Q: The target is Mth938 domain-containing protein, with this sequence: MASPTIASLSWGQMKVQGSTLTYKDCKVWPGGSRAWDWRETGTEHSPGVQPADVKEVAEKGVQTLVIGRGMSEALKVPPSTVEYLQKQGINVRVLQTEQAVKEYNALVAQGVRVGGVFHSTC

The starting minibinder is: SELDVIRRIIRKHFPDASEKEFEEIINLLSLIIKERNSKSAEKVFKIIKYMAKSPPVEDEEDRKEMREHFMEFLKEELRKLKASQ

Co-folded model of the target and the binder:
């Protein structure tokens, strides 16, 4: 299944192709999307994104996983989370969220099996 | 004025803030933007530009969480700014 396009990004709001929901933070993968709820994993801006936050997307068989770390890059991404993904052969892109969405959508357009987790505020 | 514009943007995105909370946000912003030199001011203006271009979030619990996180962000940036002086 193809990765869905991120249809819009604004402060605290994201829309994804094929979803009627508006997400504050979201996970996307080939064939799906859902809300990224930090309470499920206990994630905070520091120490940041945990392996548990990306595990669901990684398990969808993605070649590349894009992490949007906030519009001001306040969300940390520890090396342990990047290493967790790299051990599975996944290419990791960690970017400011506006740039992350642009790169994610470019990969979708190229037919890459790309997933992502995106934080749309700080 | 610049601060009047910022007040309007903050009101748009955090309509539920108490007057005490609203004024605290504005005070933190003003202290940071006063120091035009800084990476902190640059980051804050970038966020304000995003907020200006965006409709407010409709979900009340999301707005509350976003307000709390924004306050934490401003306090951290002010701390960094003061440490660099």
């Amino acid at each position: 299944m193809a990765s869905p396009t991120i249809a819009s990004l604004s402060w605290g709001q994201m829309k994804v192709q094929g979803s009627t929901l508006t997400y504050k933070d979201c996970k996307v993968w080939p064939g799906g999307s859902r809300a990224w709820d930090w309470r499920e994993t206990g994630t905070e801006h520091s120490p940041g994104v945990q392996p548990a936050d990306v595990k669901e997307v990684a398990e969808k068989g993605v070649q590349t996983l894009v992490i949007g770390r906030g519009m001001s890059e306040a969300l940390k991404v520890p090396p342990s989370t990047v290493e967790y993904l790299q051990k599975q052969g996944i290419n990791v892109r960690v970017l400011q969220t506006e740039q992350a969405v642009k790169e994610y959508n470019a990969l979708v357009a190229q037919g890459v099996r790309v997933g992502g987790v995106f934080h749309s505020t700080c | 004025s610049e601060l009047d514009v910022i007040r309007r943007i903050i009101r748009k995105h955090f309509p539920d803030a108490s007057e005490k909370e609203f004024e605290e946000i504005i005070n933190l912003l003003s202290l940071i933007i006063k120091e035009r030199n800084s990476k902190s001011a640059e980051k804050v203006f970038k966020i304000i530009k995003y907020m200006a271009k965006s409709p407010p979030v409709e979900d009340e619990e999301d707005r509350k969480e976003m307000r709390e996180h924004f306050m934490e962000f401003l306090k951290e940036e002010l701390r960094k700014l003061k440490a660099s002086q």

A: Every structure and outcome here comes from a computational model, and none is confirmed by experiment.

Q: What does the binder mutation His69Glu do?

A: His69, in the fourth helix, rests against the target's Trp38 and His45. With glutamate, predicted affinity is far higher, and this mutant becomes the running best. Glu69 hydrogen-bonds to target His45, His119, Thr121 and the Cys122 backbone, although binder Glu65 loses its salt bridge to target Lys24. A carboxylate probably suits this cluster of hydrogen-bond donors.

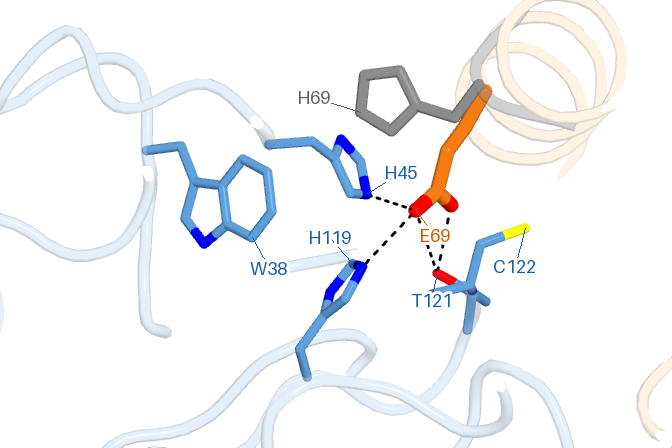
His69Glu beside target Trp38, His45, His119, Thr121 and Cys122, with the old side chain gray, the new one orange and target residues blue. The close-ups each come from a single predicted structure, whose polar contacts are dashed; a bond that most other predictions lack is treated as absent in the text.

Q: And Glu69Arg?

A: This replaces the glutamate bonded to that cluster, and the mutant is less likely to bind, by the model. Arg69 lies against target Trp38 and His45 without the hydrogen bonds, presumably because it is a donor itself. Salt bridges from binder Glu61 and Glu65 to target Arg39 and Lys24, respectively, do not compensate.

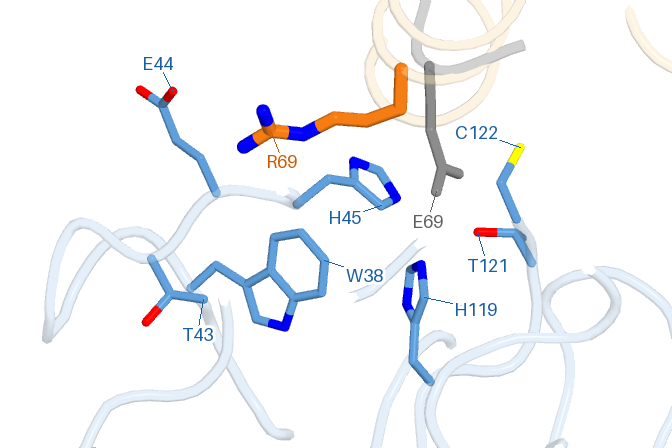
Glu69Arg among target residues including Trp38, His45, His119, Thr121 and Cys122.

Q: What about His13Phe with Asp62Gly?

A: His13, in the first helix, grazes target Trp11, while Asp62, in the fourth, meets target Lys24. Predicted affinity is lower. Phe13 settles against Trp11, but Gly62 has no lasting contact, and binder Met66 parts from Trp11. Glycine may loosen the helix, though the two effects cannot be separated.

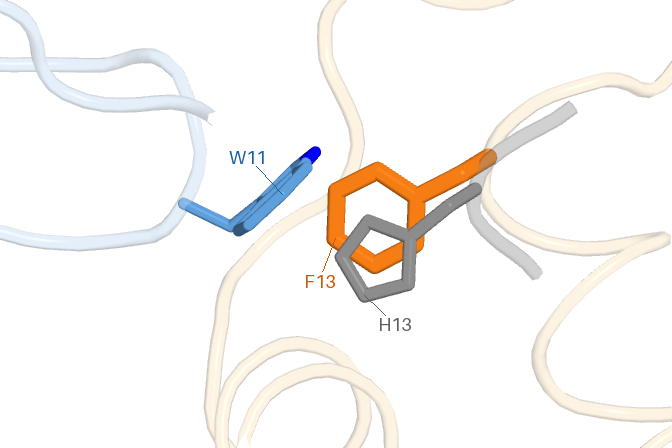
His13Phe next to target Trp11.

Q: How does Met51Trp fare?

A: Met51, in the third helix, leans on target Trp11. By the model, this mutant is less likely to bind. Trp51 hydrogen-bonds to the Trp11 backbone and touches target Gln13, but the binder shifts, its Ile47 leaving target Ser72 and Cys122 and its Tyr50 leaving target Met71. The indole seems too bulky for the original fit.

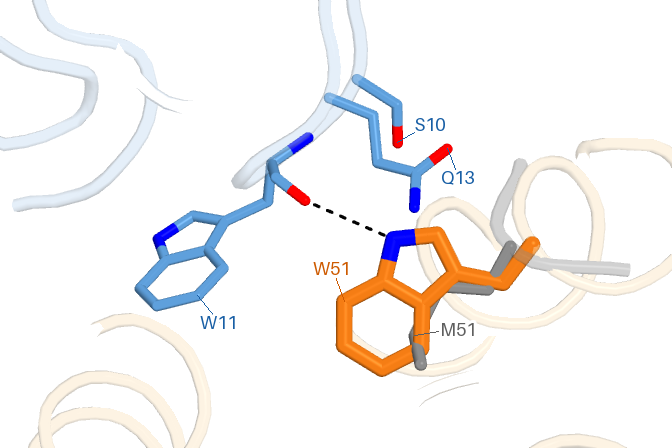
Met51Trp near target Ser10, Trp11 and Gln13, with the old binder overlaid on the new placement.

Q: What happens with Glu69Thr?

A: Glu69 bonds to target His45, His119, Thr121 and Cys122, and with threonine there, predicted affinity is much lower. Thr69 still touches His45 and Cys122 but forms none of the hydrogen bonds. Being polar is apparently not enough without glutamate's reach and charge.

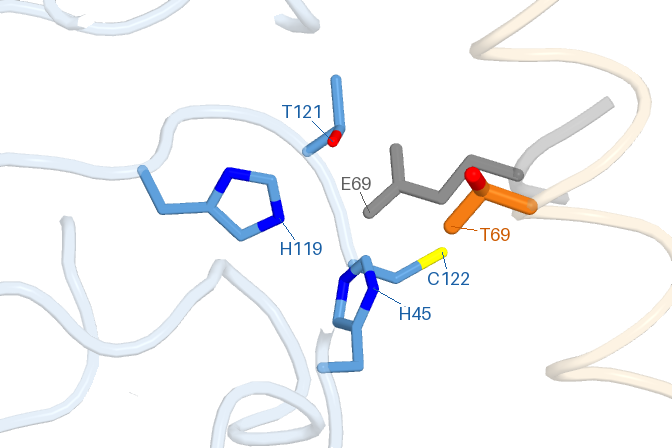
Glu69Thr with target His45, His119, Thr121 and Cys122.

Q: And Tyr50Trp together with Glu69Asp?

A: Tyr50, in the third helix, hydrogen-bonds to the target's Leu9 backbone and contacts Ser10, Trp11 and Met71, while Glu69 holds its polar network. The model makes this mutant less likely to bind. Trp50 touches target Leu9, Ser10, Met71 and Glu98, and Asp69 only rests on His45. Aspartate may be too short to form the network, but either mutation could be responsible.

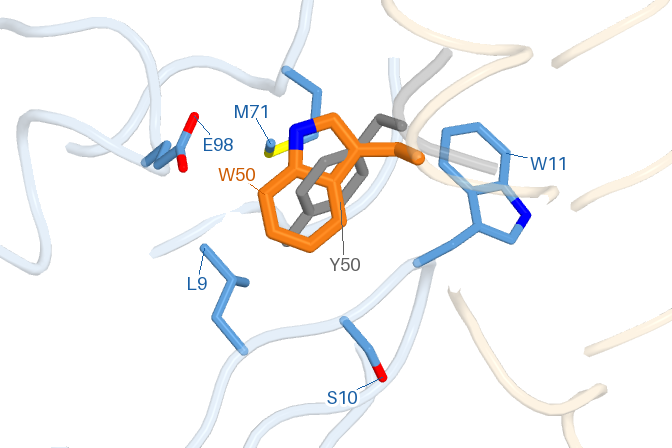
Tyr50Trp amid target Leu9, Ser10, Trp11, Met71 and Glu98.

Q: What does His13Arg do?

A: His13 only brushes target Trp11. With arginine, predicted affinity is far lower. Arg13 makes fuller contact with Trp11, and binder Val57 loses target Gly12. These small changes do not explain so large a drop.

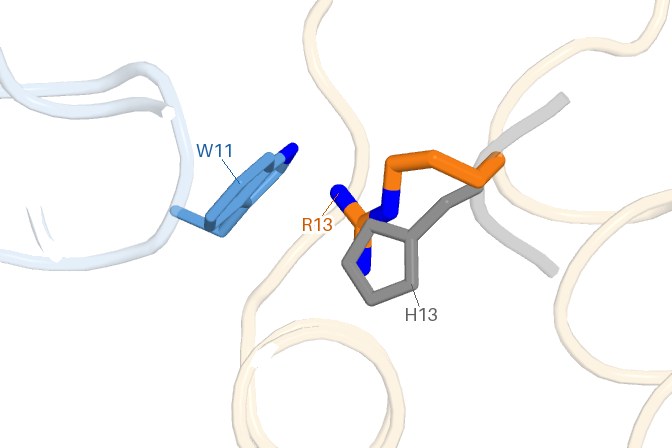
His13Arg beside target Trp11.

Q: What about Asp62Thr?

A: Asp62 sits against target Lys24. This mutant is more likely to bind, by the model, and becomes the running best. Thr62 keeps the contact, and binder Glu69 gains a salt bridge to Lys24. Removing a competing negative charge may free the lysine to pair with Glu69. That bridge also appears in the less favored mutant containing Gly62, so it guarantees nothing alone.

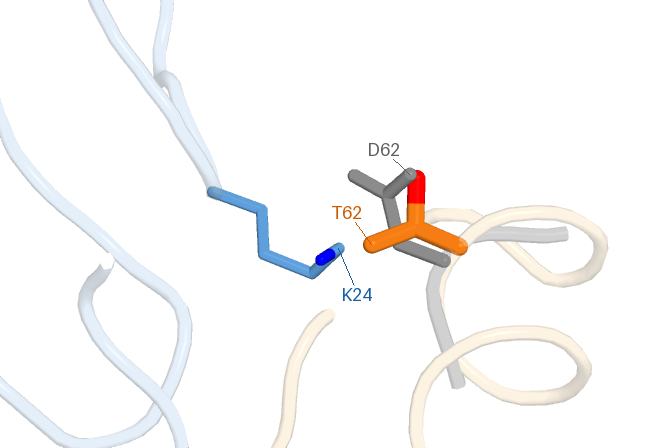
Asp62Thr next to target Lys24.

Q: How do Tyr50Lys and Val57Tyr fare together?

A: Tyr50 contacts target Leu9, Ser10, Trp11 and Met71, and Val57, in a loop, touches target Gly12 and Gln13. Predicted affinity is much lower. Lys50 has only a salt bridge to target Glu98, while Tyr57 meets Gln13, Thr22 and Lys24. Binder His13 and Ile47 also lose contacts. Uncovering the target's hydrophobic patch is a plausible cost, though neither mutation is isolated.

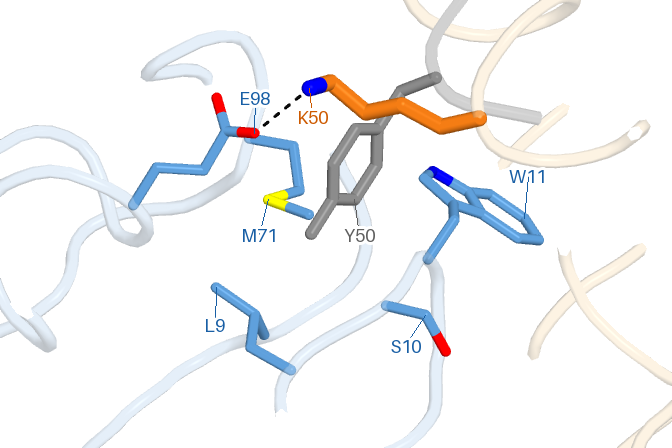
Tyr50Lys with target Leu9, Ser10, Trp11, Met71 and Glu98.

Q: And Met66Phe with Glu69Val?

A: Met66, in the fourth helix, nestles among target Trp11, Gly12, Lys24 and Thr121, a turn from Glu69 and its network. The mutant is far less likely to bind, by the model, which cannot place it reliably, so its contacts are unknown. Valine's side chain cannot hydrogen-bond and phenylalanine may crowd the site, but both explanations are conjecture.

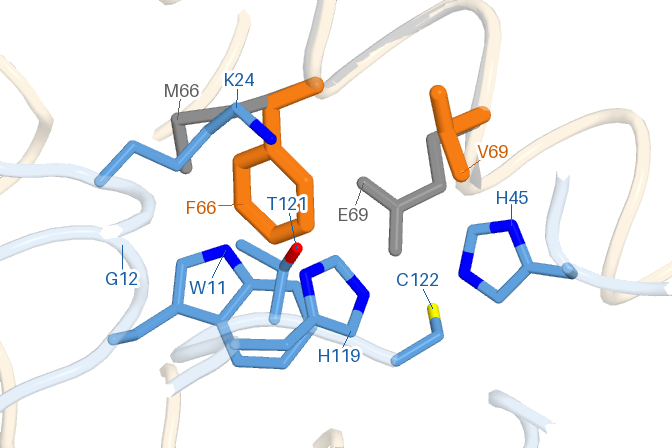
Met66Phe and Glu69Val overlaid on the earlier design's placement, near target Trp11, Gly12, Lys24, His45, His119, Thr121 and Cys122.

Q: What does Arg67Leu do?

A: Arg67, in the fourth helix, has no stable contact with the target. Predicted affinity is about the same, so the running best stands. Leu67 also stays clear, which probably explains the result, although binder Lys43 now touches target Ser72.

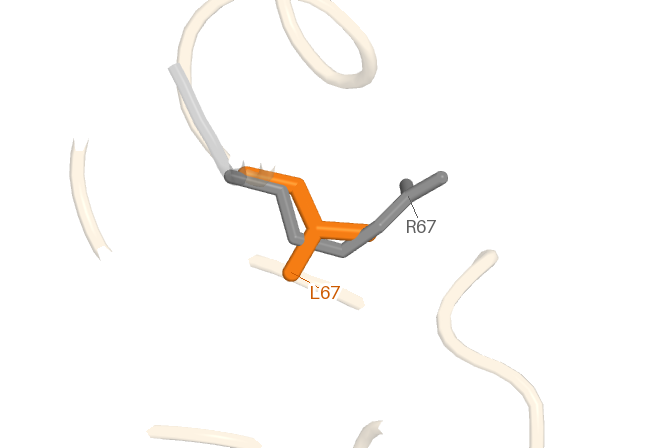
Arg67Leu, with no target residue close enough to draw.

Q: What about Leu31Lys?

A: Leu31 lies in the second helix, off the interface. By the model, binding is about as likely as before, and the mutation is not kept. Lys31 finds no partner on the target either.

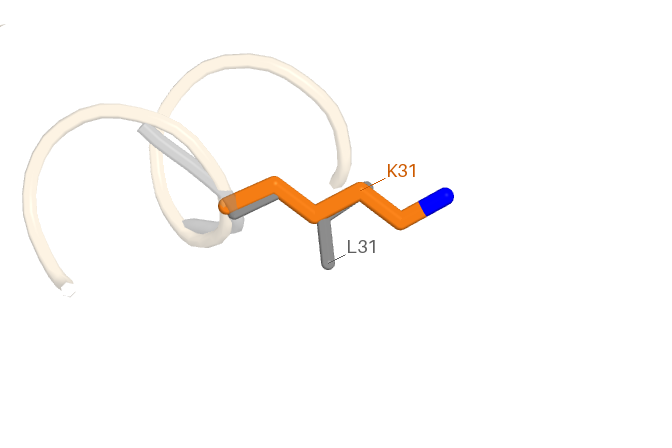
Leu31Lys, with no target residue within drawing range.

Q: How does Met51Leu with Phe73Glu turn out?

A: Met51 touches target Trp11, and Phe73, in the fourth helix, covers target Ser72, Ala74 and Cys122. Predicted affinity is lower. Leu51 retains Trp11, but Glu73 keeps only Cys122, and binder Tyr50 trades its hydrogen bond to target Leu9 for bonds to Gln96 and Glu98. Losing the aromatic ring may matter, though the leucine could contribute.

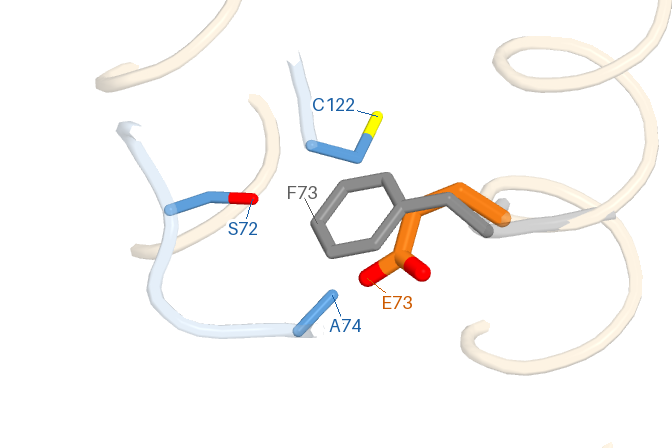
Phe73Glu beside target Ser72, Ala74 and Cys122.

Q: And Asn37Lys?

A: Asn37 sits in a binder loop without a lasting target contact. Predicted affinity is essentially unchanged, and the running best stays. Lys37 likewise does not engage the target.

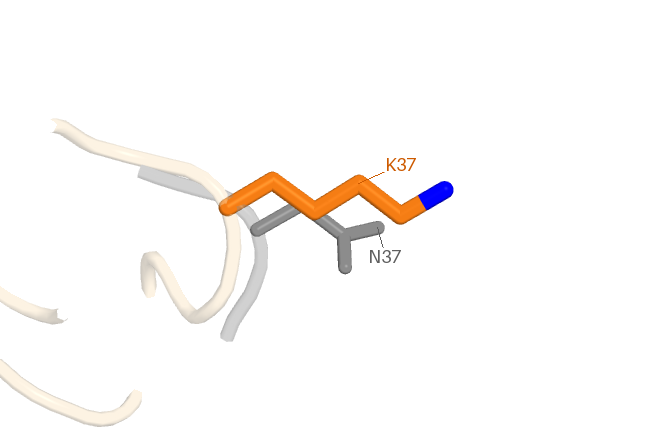
Asn37Lys, with no target residue near enough to show.

Q: What happens with Tyr50Lys plus Glu69His?

A: Tyr50 lies on the patch around target Trp11 and Met71, and Glu69 has its hydrogen bonds and the bridge to target Lys24. The model finds this mutant much less likely to bind. Lys50 touches Met71 and pairs with target Glu98, while His69 returns to Trp38 and His45 without the network. Both substitutions may carry a cost.

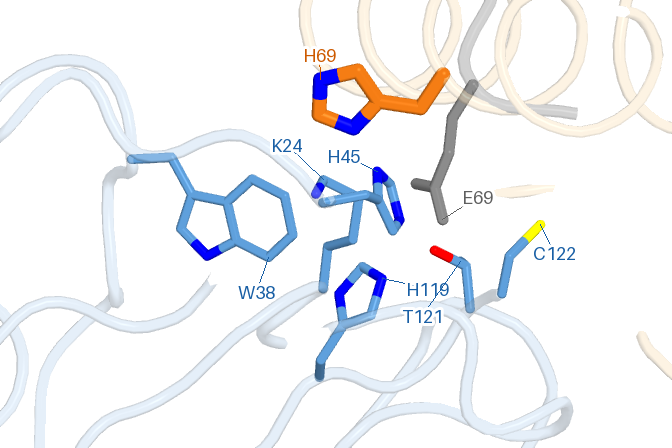
Glu69His among target Lys24, Trp38, His45, His119, Thr121 and Cys122.

Q: And Glu69His alone?

A: Glu69 links target Lys24, His45, His119, Thr121 and Cys122. With histidine restored, predicted affinity is far lower. His69 holds no consistent contact here, and binder Ile47 loses target Cys122. This reversal is enough for a large loss, probably through the missing network, so the preceding mutant says little about Lys50.

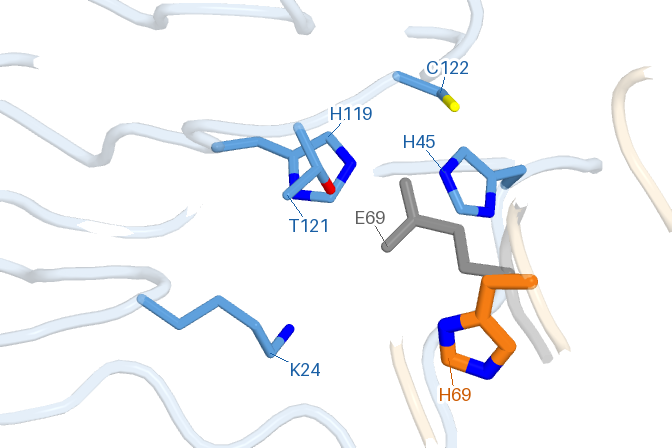
Glu69His with target Lys24, His45, His119, Thr121 and Cys122.

Q: What does Glu65Asp do?

A: Glu65, in the fourth helix, now just skims target Lys24. The mutant is about equally likely to bind, by the model, and is not carried forward. Asp65 makes no regular contact, likely a small matter because binder Glu69 already pairs with that lysine.

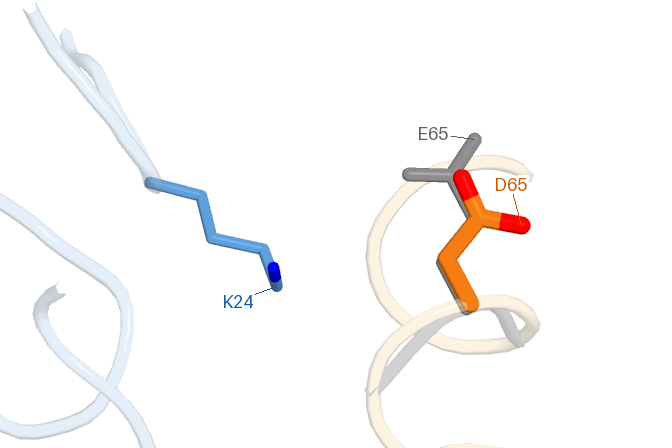
Glu65Asp near target Lys24.

Q: What about Asn37Lys with Tyr50Val?

A: Asn37 is off the interface, while Tyr50 bonds to the target's Leu9 backbone and touches Ser10, Trp11 and Met71. Predicted affinity is higher, making this the running best. Lys37 remains unengaged, and Val50 keeps Trp11 and Met71. Binder Lys43 meets target Ser72, binder Lys46 forms a salt bridge with target Glu98, and binder Phe70 reaches Trp11. Since Asn37Lys alone is neutral, valine is the likely cause, perhaps because a compact hydrophobic side chain lets its neighbors approach.

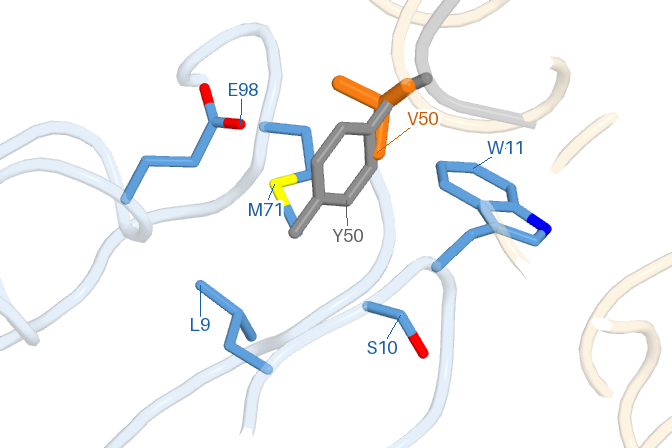
Tyr50Val amid target Leu9, Ser10, Trp11, Met71 and Glu98.

Q: Which design is best overall?

A: The one carrying Asn37Lys, Tyr50Val, Asp62Thr and His69Glu. Its interface is modelled with confidence, and its predicted affinity is far higher than the starting design's. Its sequence is: SELDVIRRIIRKHFPDASEKEFEEIINLLSLIIKERKSKSAEKVFKIIKVMAKSPPVEDEETRKEMREEFMEFLKEELRKLKASQ

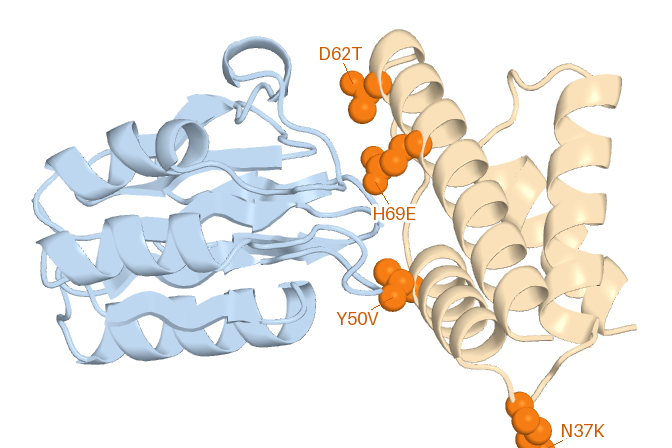
The final complex, with the target pale blue, the binder pale orange and side chains that differ from the start as orange spheres.

Q: What does this target want from a binder?

A: Above all, the predictions favor glutamate at binder position 69, which appears to have the length and charge to join target Lys24, His45, His119, Thr121 and Cys122. They also favor hydrophobic side chains around target Trp11, supplied by binder Ile47, Val50, Met51, Met66 and Phe70, with Phe73 covering target Ser72, Ala74 and Cys122. At the edges, the favored design sets a neutral Thr62 by target Lys24 and a positive Lys46 by target Glu98.

The predictions argue against replacing Glu69, and against tryptophan at binder position 51 or arginine at 13. Lysine or tryptophan at 50, glycine at 62, phenylalanine at 66 and glutamate at 73 are suspect too, though each appears only alongside another mutation. The substitutions at 31, 37, 65 and 67 make little predicted difference.